# Side-chain replacements in a nanobody against a DUF4325 protein

The target was a bacterial DUF4325 domain-containing protein.

Target sequence: MIIQLNKFGTTLTSRQDGKEACNAYSSTLGSVADNEEIKIDFDGVVTFTPSWADEFITPILKIYGNRVKLMSTNNPSVNATLKLLAKIG

Starting nanobody, numbered sequentially along the chain: QVQLVESGGGSVQAGGSLRLSCVASGDISDFLLLGWFRQAPGKEREGVAALNLVLKSTYYADSVKGRFTVSLDNAKNTVYLQMNSLKPEDTALYYCAATDTVSSEPLNPKKYNYWGQGTQVTVSA

Predicted starting complex, target first:
């Protein structure tokens, strides 16, 4: 399964929006096969903040663990946010 | 400027063990991937083991799986490579590497921005 974050917009900044995106995607995540990988695709994202990411990425990592893959990106907003998430985890 | 310094290399008989250490001059938890690479004479540099700090996951080359273990000690600002059941084929210059960009290829040396100078491991038959 590939989760294209640009489906939620290009400016992913609000904690409330991140929470709503995670809730809206929960039924789709429920259909993932037991050994299927979940890939997070950052293409098209312009701004990605710790508040949005903590409400969307953190719960997915908690539930699916090692099945989650983070697709490559050079976007500095994404990489800076992921560094912060790594420190608080 | 971040610097990575490897230590713990040396000569050992086949079947022996070594533990490599890599100390960062900056905060090692500021990276997204930490990796160990090796290069034998006349060969290309290859990925050995890696740690993804976001996913909290480890990765190993098939040739070392079950024998080598990568770990991180944040308090000591150090990443380790525990090498057990060493074989002559493990003889190489071992490099510590890091990157602050996310990648789905943790064992690909082209994805890493910061490199140590290497520590020699020699395994005799």

All structures and binding changes described here were predicted by computer rather than measured.

## 1. Ser29 to Gln and Val102 to Leu

Binder Ser29, in CDR1, grazed target Lys87. Val102, in CDR3, rested against target Leu70, Ser72 and Leu82, with its backbone hydrogen-bonded to Asn79. The variant scored below the starting design, which remained the reference. No reliable binding pose emerged. Leucine may have been too long for the site, though Gln29 could also have contributed.

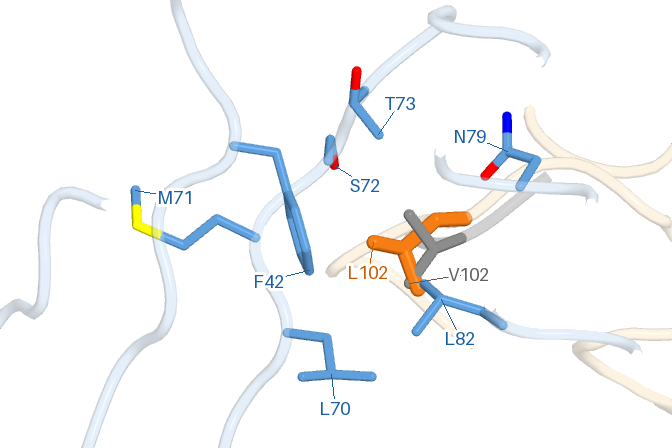
Val102 to Leu near target Leu70, Ser72, Asn79 and Leu82, with the old side chain gray, the new one orange and target residues blue. Only one of the repeated predictions is pictured each time, with dashes for its possible hydrogen bonds; the text goes by what most predictions agree on, which may be fewer bonds.

## 2. Val102 to Thr

This replacement kept the shape of the valine lying against target Leu70 and Leu82 but exchanged a methyl for a hydroxyl. Predicted affinity fell, and the pose was again uncertain. A polar group was probably a poor partner for those leucines.

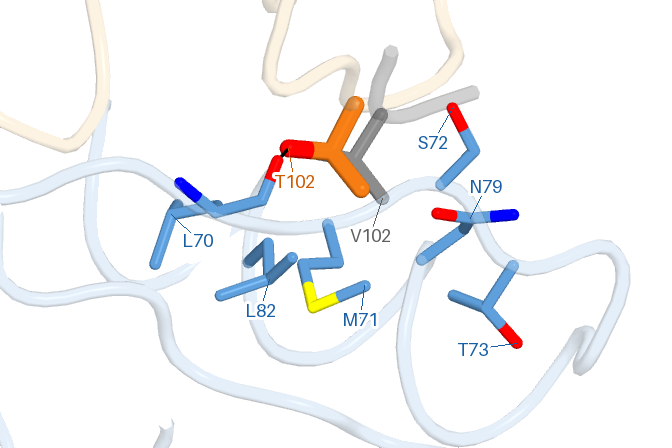
Val102 to Thr beside target Leu70, Ser72, Asn79 and Leu82.

## 3. Val102 to Leu and Ser104 to Ile

Leucine at 102 was now paired with a replacement of CDR3 Ser104, whose backbone hydrogen-bonded to target Ser72. The pair was predicted to destabilize the complex and gave no dependable pose. Leu102 was shared with the first variant, making it a suspect, but it was not tested alone.

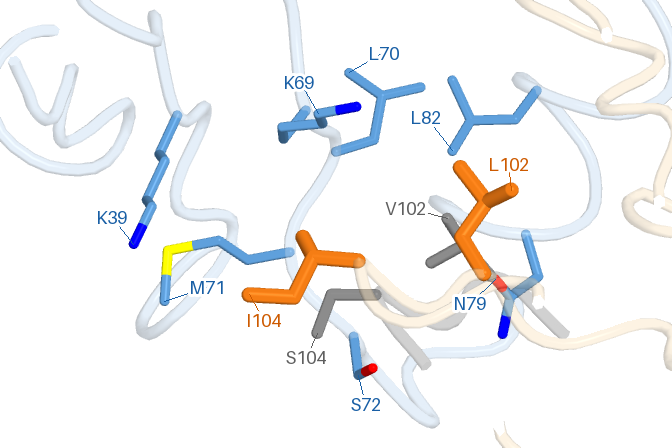
Val102 to Leu and Ser104 to Ile near target Leu70, Met71 and Ser72.

## 4. Asp30 to Lys and Val54 to Tyr

Binder Asp30, in CDR1, formed a salt bridge with target Lys87, while Val54, in CDR2, touched Leu70 and Leu82. This variant scored below the reference and could not be placed with confidence. Setting a lysine opposite Lys87 plausibly turned attraction into repulsion, obscuring any effect of the tyrosine.

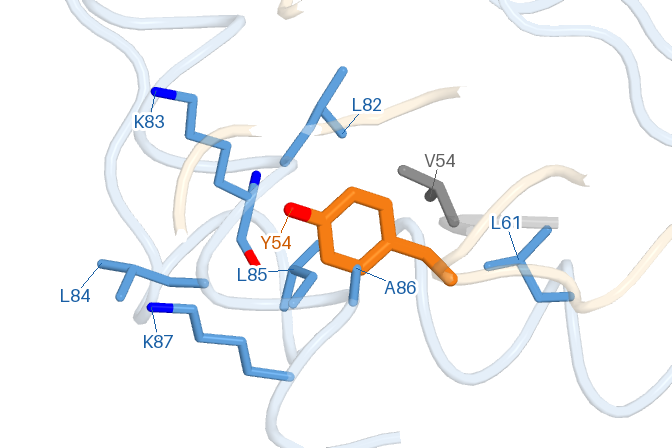
Val54 to Tyr, overlaid on the earlier design's pose, near target Leu61, Leu82, Leu85 and Ala86.

## 5. Val54 to Phe and Thr101 to Gln

Binder Val54 reached only target Leu70 and Leu82, and Thr101, in CDR3, leaned on Asn79. Predicted affinity rose sharply, and the variant became the reference.

Phe54 kept the valine's partners and extended to the target's helical residues Ile57, Leu61, Leu85 and Ala86. Gln101 stayed against Asn79. Binder Val102 shifted from Ser72 and Leu82 toward Thr73, forming a backbone-to-backbone hydrogen bond there, and Ser104 added a hydrogen bond to target Ser72. The ring probably filled a hydrophobic pocket that valine had left partly empty, although its contribution was not separated from that of Gln101.

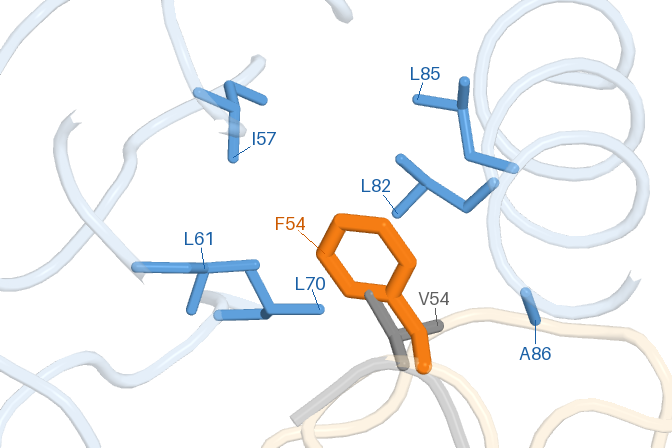
Val54 to Phe among target Ile57, Leu61, Leu70, Leu82, Leu85 and Ala86.

## 6. Gln101 to Ser and Val102 to Thr

Binder Gln101 lay against target Asn79, and Val102 against Leu70 and Thr73. Replacing them was predicted to destabilize the complex. Ser101 only brushed Thr73 and Asn79, while Thr102 moved to Ser72 and Leu82 and lost the backbone bond to Thr73. Less packing at 101 and more polarity at 102 could each have mattered.

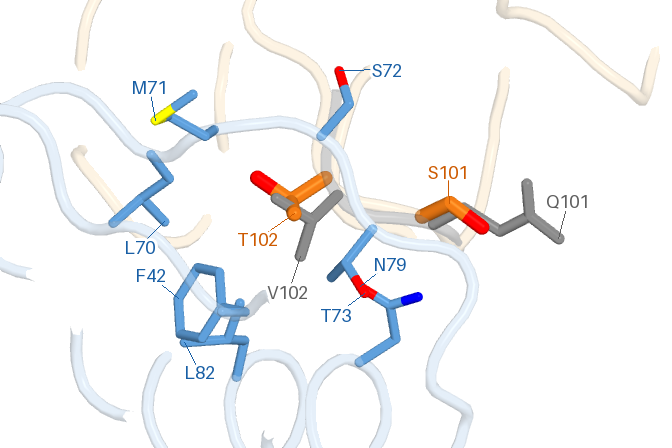
Gln101 to Ser and Val102 to Thr near target Ser72, Thr73, Asn79 and Leu82.

## 7. Val102 to Pro and Ser104 to Pro

These binder residues tied CDR3 to the target through hydrogen bonds, Val102 to Thr73 and Asn79, and Ser104 to Ser72. Predicted affinity was essentially unchanged, and the reference stayed. Those bonds disappeared, but Pro102 nestled against target Leu70, Thr73 and Leu82, and Pro104 against Met71 and Ser72. New packing and a stiffer loop may have offset the loss.

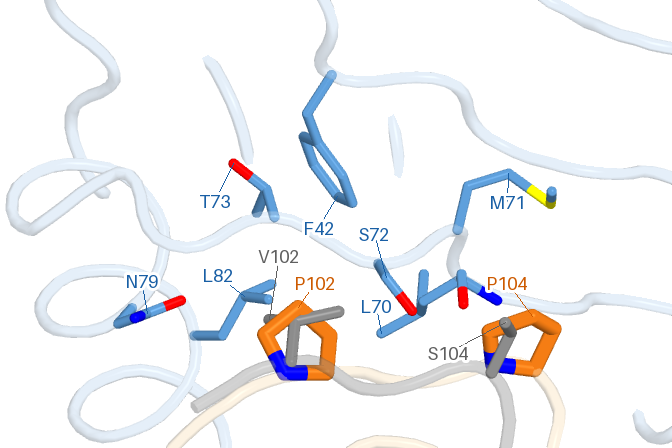
Val102 to Pro and Ser104 to Pro along target Leu70, Met71, Ser72 and Thr73.

## 8. Phe54 to Val and Gln101 to Arg

Binder Phe54 occupied the hydrophobic pocket, and Gln101 contacted target Asn79. The variant scored far below the reference. Val54 retreated to Leu70 and Leu82, and Val102 lost its hold on target Thr73. Arg101 gained a hydrogen bond to target Asn74, evidently without rescuing the complex. Emptying the pocket was the likelier cause, though the arginine could not be excluded.

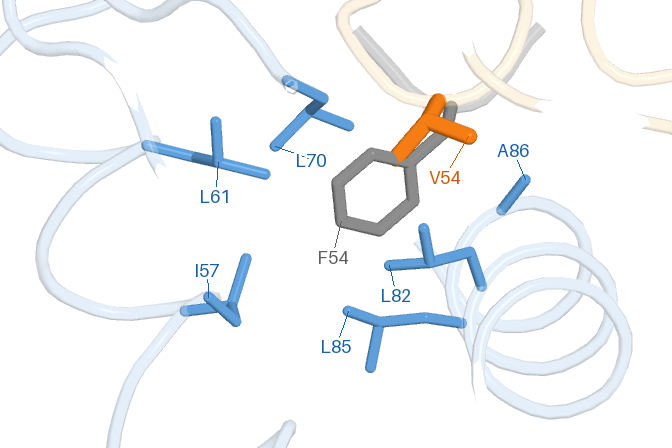
Phe54 to Val facing target Ile57, Leu61, Leu70, Leu82, Leu85 and Ala86.

## 9. Val102 to Pro

Here only binder Val102 changed, with its backbone bonds to target Thr73 and Asn79 at stake. Predicted affinity fell steeply. Proline, which has no amide hydrogen, packed against Leu70, Thr73 and Leu82 but kept neither bond. Ser104 also let go of target Ser72 and bonded to the Leu70 backbone instead. Comparison with variant 7 suggested that Pro102 disturbed the loop in a way that Pro104 could compensate for.

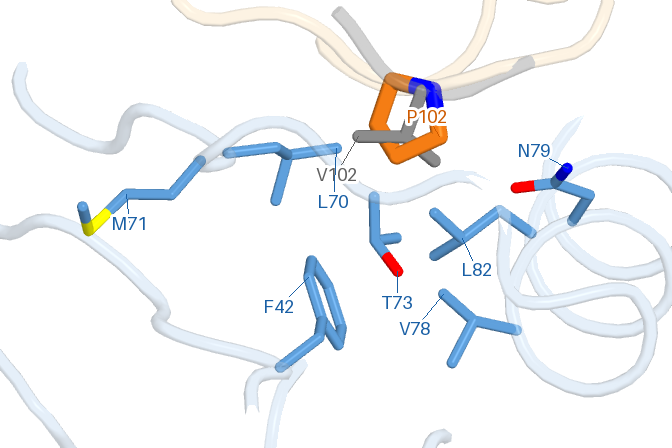
Val102 to Pro near target Leu70, Thr73, Asn79 and Leu82.

## 10. Phe54 to Tyr and Lys111 to Glu

Binder Phe54 sat in the pocket, whereas Lys111, in CDR3, had no persistent target contact. Together the replacements were predicted to stabilize the complex, and both entered the reference.

Tyr54 touched the same residues as phenylalanine, and Glu111 stayed clear of the target, so the contacts did not explain the gain or assign it to either. Tyrosine was clearly tolerated here, which pointed further toward Lys30 as the trouble in variant 4.

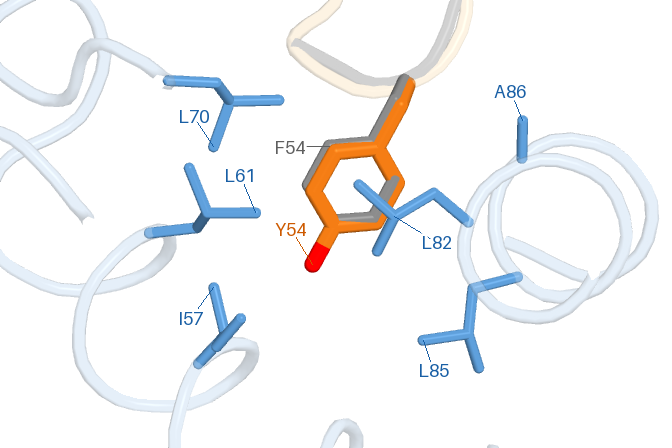
Phe54 to Tyr among target Ile57, Leu61, Leu70, Leu82, Leu85 and Ala86.

## 11. Ser104 to Pro and Asn113 to Asp

Binder Ser104 hydrogen-bonded to target Ser72, while Asn113, in CDR3, made no lasting contact. This combination scored below the reference. Pro104 traded the hydrogen bonding for packing against Met71 and Ser72, and Val102 detached from target Thr73. Proline at 104 may have suited only a loop that also had Pro102, although Asp113, still off the interface, could have had an indirect effect.

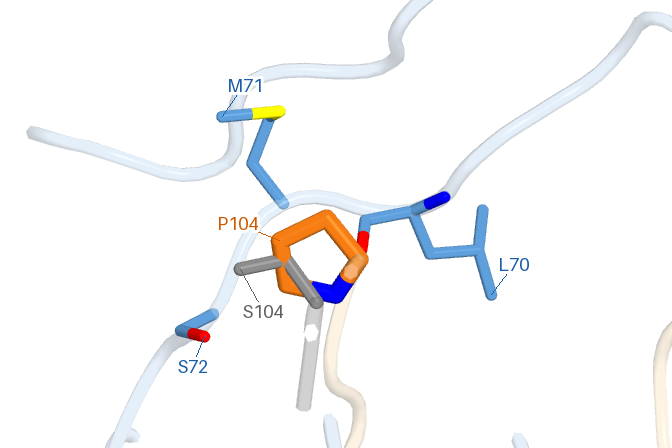
Ser104 to Pro beside target Leu70, Met71 and Ser72.

## 12. Val102 to Pro with Tyr54 present

Binder Val102, still bonded to target Thr73 and Asn79, was replaced alone in the newer reference. The change was predicted to destabilize the complex severely. Again its backbone bonds vanished, along with Ser104's bonding to target Ser72. Added contacts from binder Leu55 to target Leu61 and Val68, and from Tyr59 to target Lys69, apparently could not make up for them.

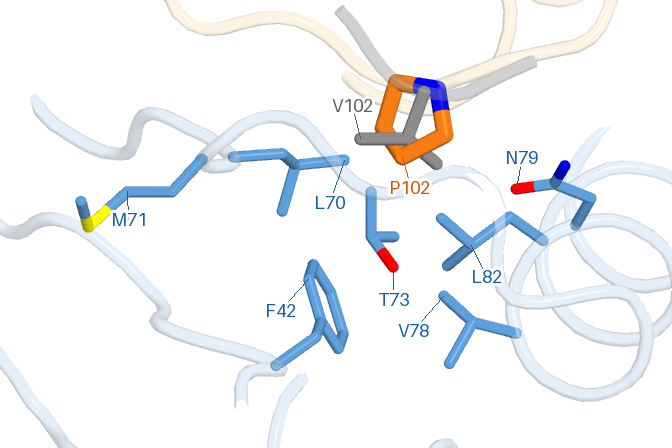
Val102 to Pro next to target Leu70, Thr73, Asn79 and Leu82.

## 13. Tyr54 to Trp and Ser104 to Thr

Binder Tyr54 spanned the pocket from target Ile57 to Ala86, and Ser104 bonded to Ser72. Predicted affinity dropped heavily, and no trustworthy pose remained. The indole may have exceeded the available space, or threonine's extra methyl may have crowded CDR3.

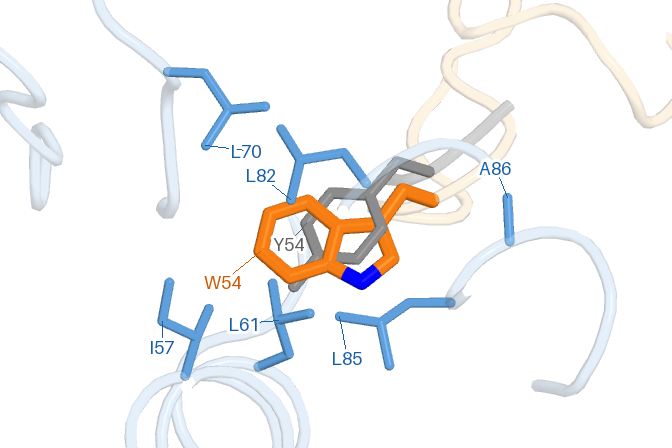
Tyr54 to Trp near target Ile57, Leu61, Leu70, Leu82, Leu85 and Ala86.

## 14. Tyr54 to Phe and Val102 to Ala

These replacements trimmed the binder's pocket residue and the valine touching target Leu70 and Thr73. The variant scored below the reference. Phe54 retained the pocket contacts, and Ala102 kept its backbone bonds but no longer packed against Thr73. Either the reduced packing or the missing tyrosine hydroxyl could have been responsible.

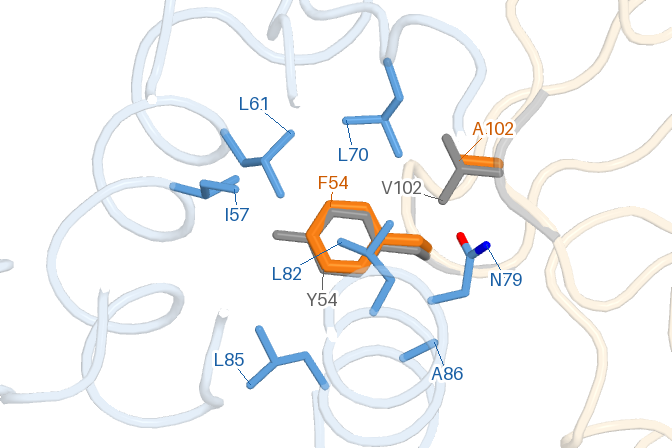
Tyr54 to Phe and Val102 to Ala near target Leu61, Leu70, Asn79 and Leu82.

## 15. Thr99 to Leu

Binder Thr99, in CDR3, had no regular contact with the target. Predicted affinity rose with this single replacement, and it was carried into the reference. Leu99 also stayed off the target, but neighboring Asp100 gained a backbone hydrogen bond to target Lys83, already its salt-bridge partner. The leucine probably acted indirectly, by settling the loop's conformation.

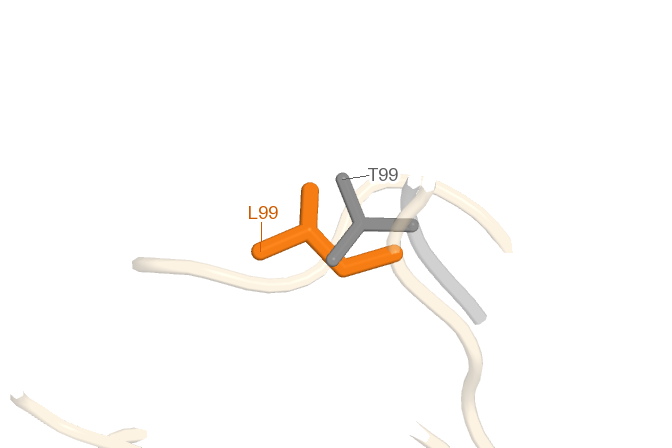
Thr99 to Leu, with no target residue near enough to be drawn.

## 16. Tyr54 to Phe and Pro106 to Glu

Binder Tyr54 filled the pocket, while Pro106, in CDR3, lacked a stable target contact. The pair was predicted to destabilize the complex. Phe54 kept the same partners and Glu106 found none, while Ser104 lost part of its hydrogen bonding to target Ser72 and Ser103 picked up a bond there. Removing proline may have loosened the loop. Variant 14 had also lost the tyrosine, which hinted at a preference for it without isolating one.

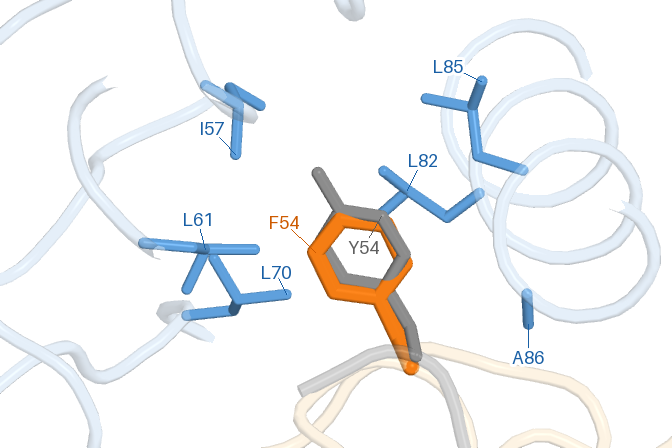
Tyr54 to Phe among target Ile57, Leu61, Leu70, Leu82, Leu85 and Ala86.

## The final design and what the target favored

Variant 15 was the best overall. It carried Val54 to Tyr, Thr99 to Leu, Thr101 to Gln and Lys111 to Glu, and scored far above the starting design, with a confidently predicted interface.

Final sequence: QVQLVESGGGSVQAGGSLRLSCVASGDISDFLLLGWFRQAPGKEREGVAALNLYLKSTYYADSVKGRFTVSLDNAKNTVYLQMNSLKPEDTALYYCAALDQVSSEPLNPKEYNYWGQGTQVTVSA

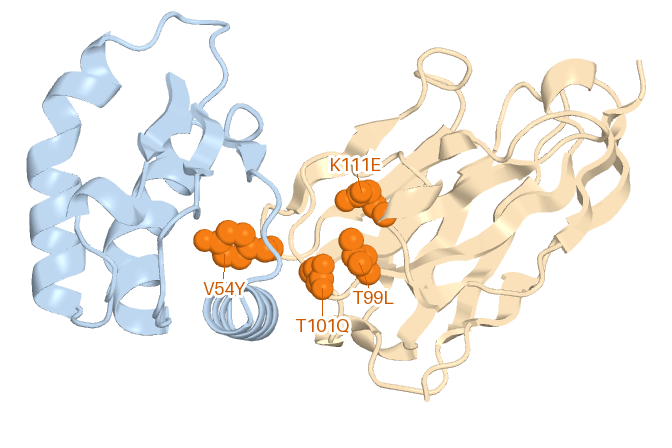
The final complex, with the target pale blue, the binder pale orange and side chains that differ from the start as orange spheres.

The predictions favored a single aromatic ring at binder position 54, phenylalanine or perhaps preferably tyrosine, in the pocket formed by target Ile57, Leu61, Leu70, Leu82, Leu85 and Ala86. In CDR3 they favored small, nonpolar Val102 and hydrogen-bonding Ser104 along target Leu70 to Thr73, with Gln101 against Asn74 and Asn79 and Leu99 supporting the loop. Acidic Asp30 and Asp100 complemented target Lys87 and Lys83, while binder Leu32 and Leu55 added hydrophobic contact with target Leu82 and Leu70, respectively.

The clearest things to avoid were threonine or a lone proline at 102. On evidence from paired replacements only, the predictions also disfavored leucine or alanine at 102, valine or tryptophan at 54, branched side chains at 104, a positive charge at 30 and the loss of Pro106.